# Design review: a nanobody against flagellar protein FliT

Target, FliT from Pseudomonadota: MNSLELISLYENVAVITGNMLEAARSGNWELLEQLENDCSSRVQTIRESEIPFDLPADMRDKKVRIIKKILADDKEIRDITEPWMAQLSDLMKNSSTNRKLSNAYGAGSSA

Starting nanobody, numbered sequentially along the chain: QVQLQESGGGLVQAGGSLRLSCAASGTDDRILVAGWYRQAPGKEREFVAAIGLFGRTKYADSVKGRFTISRDNAKNTVYLQMNSLKPEDTAVYYCAVIAAKLGSLEPYAYWGQGTQVTVSS

Every structure and binding outcome here comes from a computed prediction of the interface, not from measurement.

## CDR3 and the CDR2 flank

Following E106L in CDR3, the nanobody is predicted to bind about as strongly as before. Glu106 only grazes target Ala107 and Gly108, and leucine finds no steady partner, suggesting that this position contributes little. The starting design remains the parent sequence.

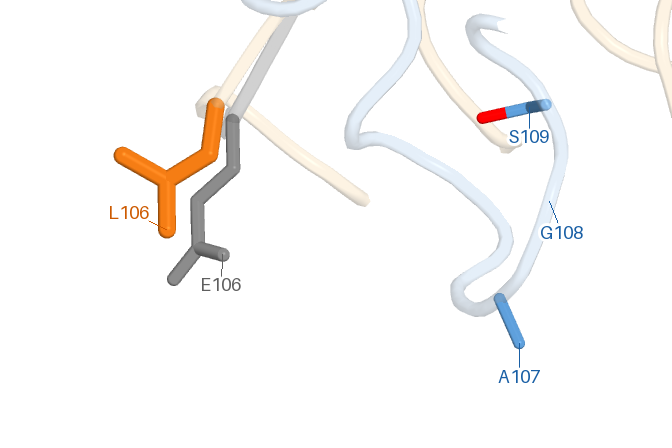
E106L beside target Ala107, Gly108 and Ser109, with the old side chain gray, the new one orange and target residues blue. Throughout, dashed lines are the polar contacts of just the one model drawn; the description keeps to bonds found in a majority of the models.

The A96M design, built from the parent sequence, is the weaker predicted binder and is set aside. Ala96, at the base of CDR3, rests against target Met92. Methionine may be too long for that space, but the mutant complex cannot be modelled reliably enough to tell.

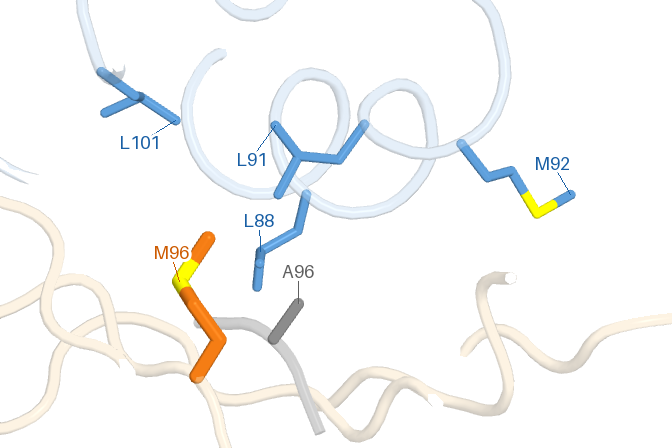
A96M with target Leu88, Leu91, Met92 and Leu101.

I'd call R56K in CDR2 neutral for predicted binding. Arg56 sits near the like charge of target Arg78, whereas lysine brushes target Glu82 and Met85. Binder Tyr37 loses its hydrogen bond to target Ser89, perhaps offsetting any relief from repulsion. Arg56 stays.

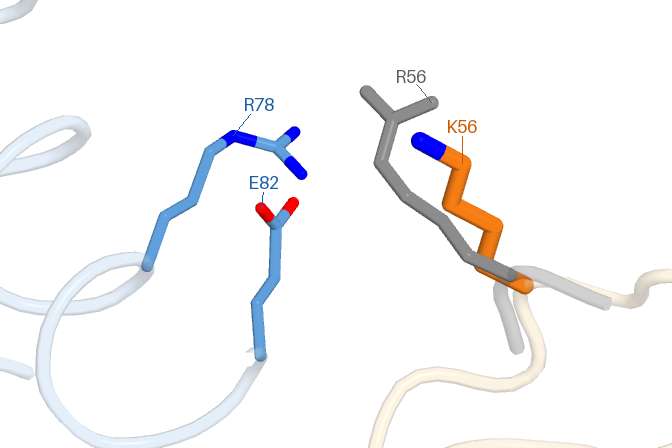
R56K with target Arg78 and Glu82.

After Y108R in CDR3, modelled binding is about the same, and the mutation is not kept. Tyrosine lies against target Asn103, while arginine makes no lasting contact. The nanobody shifts, losing contacts with target Trp29, Ser89 and Met92 at no evident net cost.

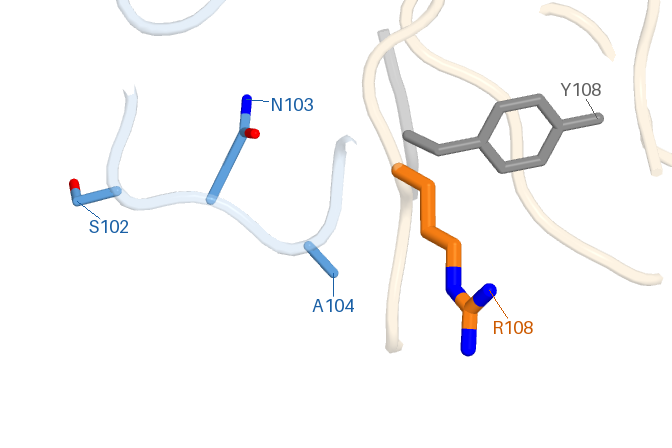
Y108R with target Ser102, Asn103 and Ala104.

## Around target Trp29

The L105T design, mutated in CDR3, is predicted to be neither stronger nor weaker than the parent sequence. Leucine leans on target Trp29; the smaller, polar threonine only skims that ring and target Ala24 through Gly27. Close packing here seems dispensable, though Leu105 is retained.

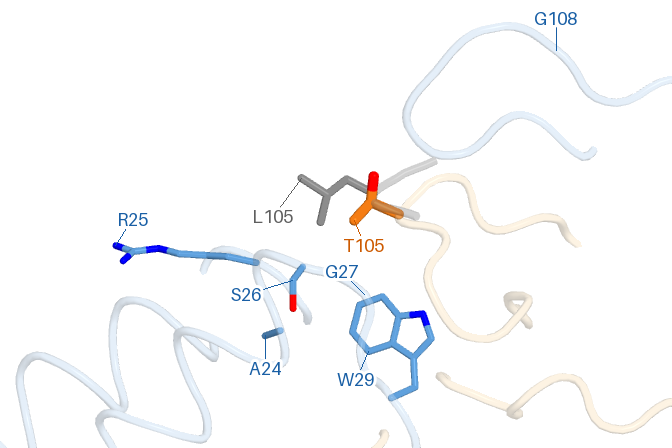
L105T with target Ala24 through Gly27 and Trp29.

I'd call L32F in CDR1 a loser for predicted binding. Both side chains pack against target Trp29 and Trp84, but binder Asn73 loses its packing with target Glu33. The rigid ring may fit the two tryptophans less comfortably than leucine, which stays.

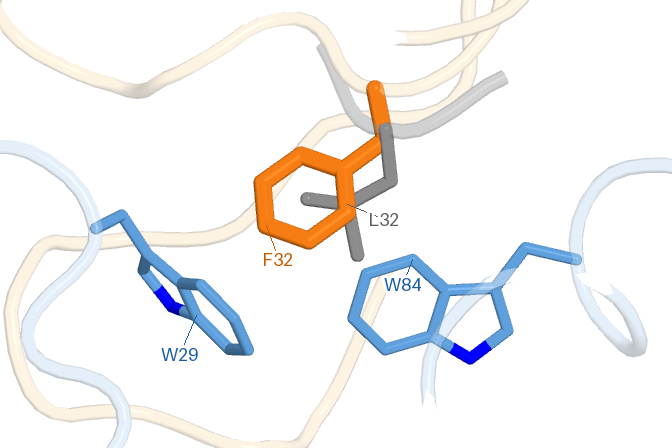
L32F with target Trp29 and Trp84.

Following L105W in CDR3, the nanobody is expected to bind more weakly, so the parent sequence stands. The leucine contacts target Trp29, but the tryptophan design has no dependable binding geometry. Since threonine is tolerated, excess bulk is a plausible cause.

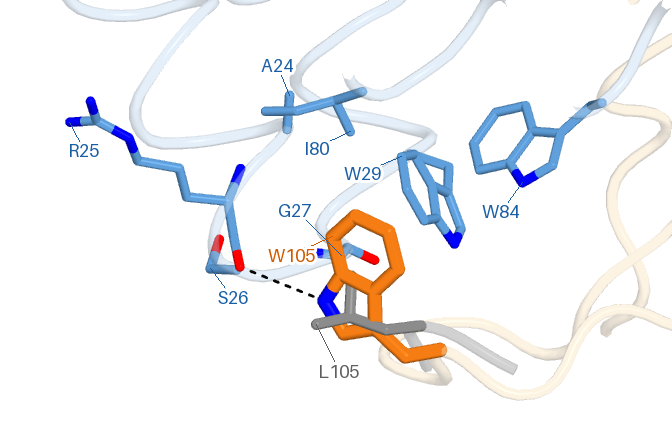
L105W with target Ala24 through Gly27, Trp29, Ile80 and Trp84.

## CDR3 against the target's C-terminal stretch

Built from the parent sequence, the A109Y design is neither stronger nor weaker in predicted binding. Alanine lightly touches target Leu91, Leu101 and Ser102; tyrosine packs against both leucines and target Ser109. The bond from binder Tyr37 to target Ser89 disappears, possibly cancelling the gain. Ala109 stays.

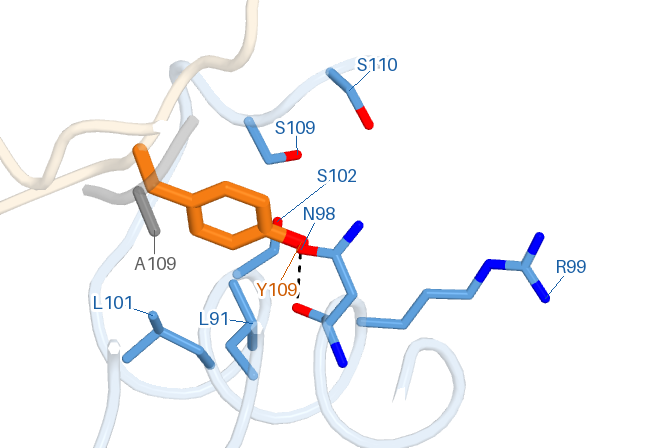
A109Y with target Leu91, Leu101, Ser102 and Ser109.

I'd call the neighbouring Y110F neutral for modelled binding, and it is not adopted. Without its hydroxyl, the ring no longer settles against target Lys100, and binder Arg30 stops packing against target Glu30. Neither contact appears decisive.

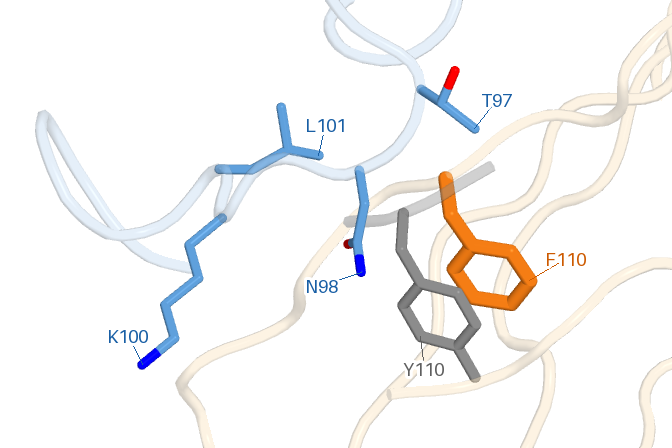
Y110F with target Thr97, Asn98, Lys100 and Leu101.

## CDR2 along the target helices

With K58L in CDR2, the nanobody is predicted to bind much as before. Lysine's long chain lies against target Met85, which leucine scarcely reaches. Binder Phe47 replaces Arg45 in packing against target Met92, while a salt bridge to target Glu30 and the hydrogen bond to target Ser89 drop out. Lys58 stays.

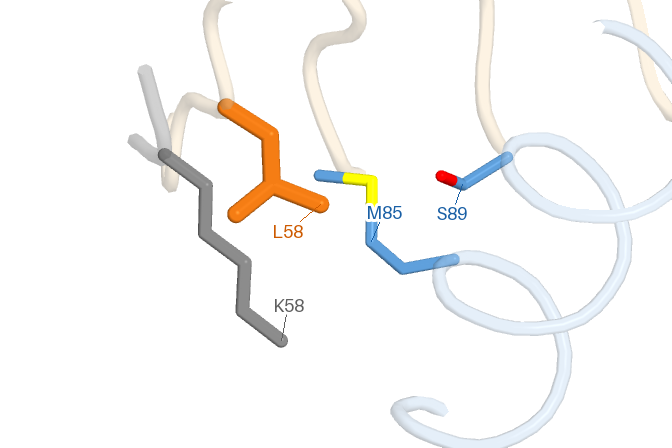
K58L with target Met85 and Ser89.

The L53I design is level with the parent sequence in computed binding and is not carried forward. Leucine contacts target Leu32; isoleucine keeps that contact and adds target Glu33 and Thr81, while binder Trp111 loses its packing with target Asn98. Either branched hydrophobic side chain seems to suit this CDR2 site.

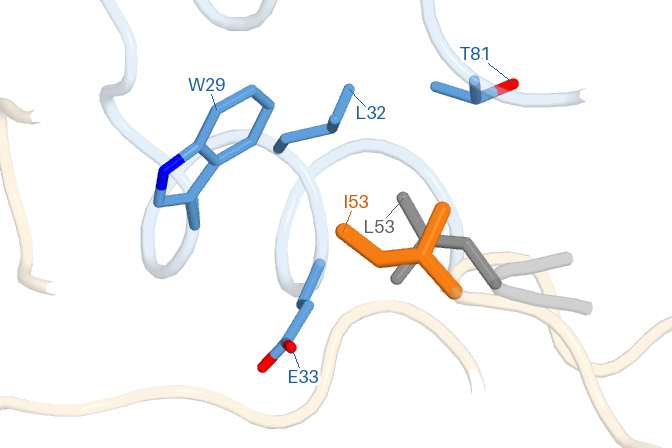
L53I with target Trp29, Leu32, Glu33 and Thr81.

I'd call G52D in CDR2 a winner for predicted binding, and it enters the parent sequence. Glycine hardly reaches target Met85, whereas aspartate packs against it. Binder Phe54 gains packing and Arg56 a hydrogen bond, both with target Thr81, and binder Ala109 meets target Leu101, although the bond to target Ser89 is lost. Aspartate is an unlikely partner for methionine, so the benefit may come from replacing a flexible glycine and steadying the loop.

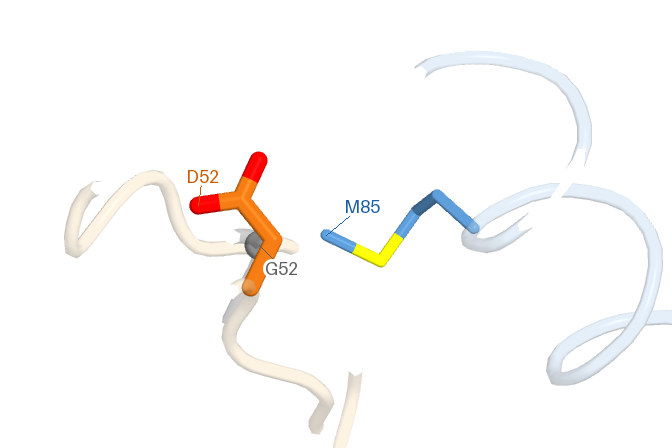
G52D with target Met85.

## The surface from target Trp84 to Glu30

Following I98L in CDR3, the nanobody is predicted to bind more strongly, and this design becomes the parent sequence. In the G52D background, isoleucine rests on target Leu88; leucine instead meets target Trp84 and Gln87. Binder Arg45 gains a hydrogen bond to the backbone of target Met92, and packing is gained at target Met20 and Leu91 but lost at Leu101. Moving the side chain's branch point may improve its fit against the helix.

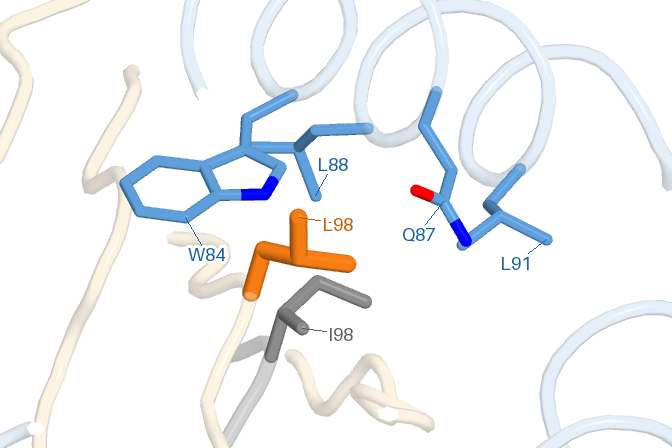
I98L with target Trp84, Gln87, Leu88 and Leu91.

The L53D design, built from this parent sequence, is a far weaker predicted binder and is dropped. The CDR2 leucine packs against target Leu32 and Glu33, while aspartate merely grazes target Trp29 and Glu36. Binder Arg30 also loses its salt bridge to target Glu30. Unlike isoleucine, aspartate removes hydrophobic surface and puts a negative charge near glutamates, which probably explains the penalty.

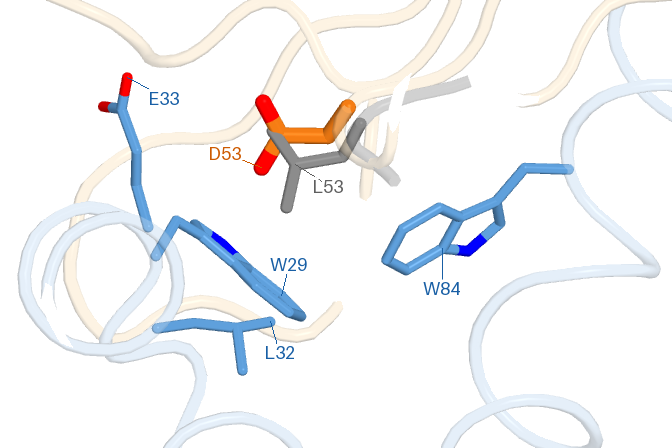
L53D with target Trp29, Leu32, Glu33 and Trp84.

I'd call L102R in CDR3 a winner for modelled binding, and it joins the parent sequence. Leucine sits against target Asn28, whereas arginine forms a salt bridge with target Glu30. Binder Leu105 gains packing with target Arg25, while binder Phe54 leaves target Met20 and Ile77. Complementing this acidic patch likely outweighs those losses.

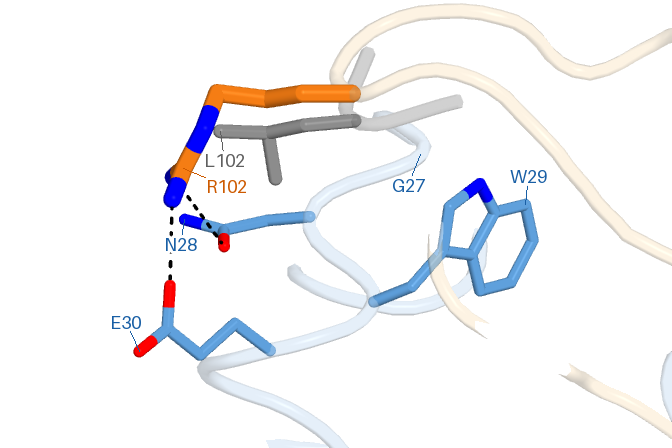
L102R with target Gly27, Asn28, Trp29 and Glu30.

Following L32W in CDR1, the nanobody is predicted to bind far more weakly, so leucine stays. Tryptophan still contacts target Trp29 and Trp84, but binder Leu53 parts from target Trp84 and binder Leu105 from target Arg25. New packing at target Ile77 and Asn98 does not compensate. Together with L32F, this suggests that aromatic bulk crowds the site.

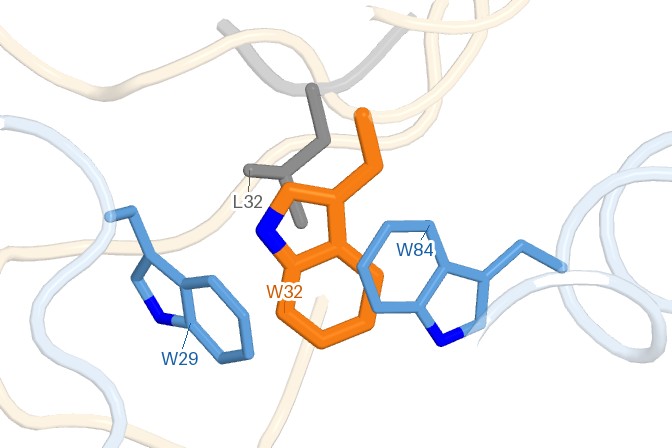
L32W with target Trp29 and Trp84.

## The interface as a whole

The best design carries G52D, I98L and L102R and is predicted to bind far more strongly than the starting nanobody.

Its sequence is: QVQLQESGGGLVQAGGSLRLSCAASGTDDRILVAGWYRQAPGKEREFVAAIDLFGRTKYADSVKGRFTISRDNAKNTVYLQMNSLKPEDTAVYYCAVLAAKRGSLEPYAYWGQGTQVTVSS

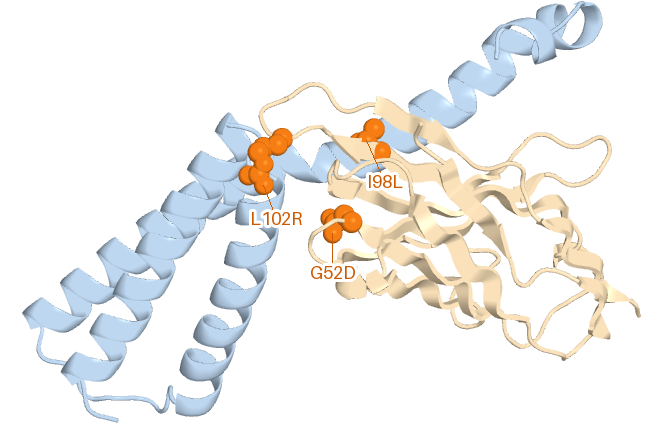
The whole final complex, with FliT pale blue, the nanobody pale orange and the side chains from G52D, I98L and L102R as orange spheres.

The predictions favor moderately sized aliphatic side chains over target Trp29, Leu32 and Trp84: leucine at binder positions 32 and 98, and leucine or isoleucine at 53. Binder Val33, Tyr37, Ala96 and Trp111 extend the packing along the target helix from Trp84 to Met92, though of these only Ala96 is varied here.

Around that core, they favor positive charge facing target Glu30 and Glu33, supplied by binder Arg30 and Arg102. They also prefer aspartate to glycine at binder position 52, with neighbouring Phe54 and Arg56 engaging target Thr81. The mutations tried at binder positions 56, 58, 106, 108, 109 and 110 make little predicted difference.

The changes to avoid, on these predictions, are aromatic rings at binder position 32, negative charge at 53 and, with less certainty about the structural cause, methionine at 96 and tryptophan at 105.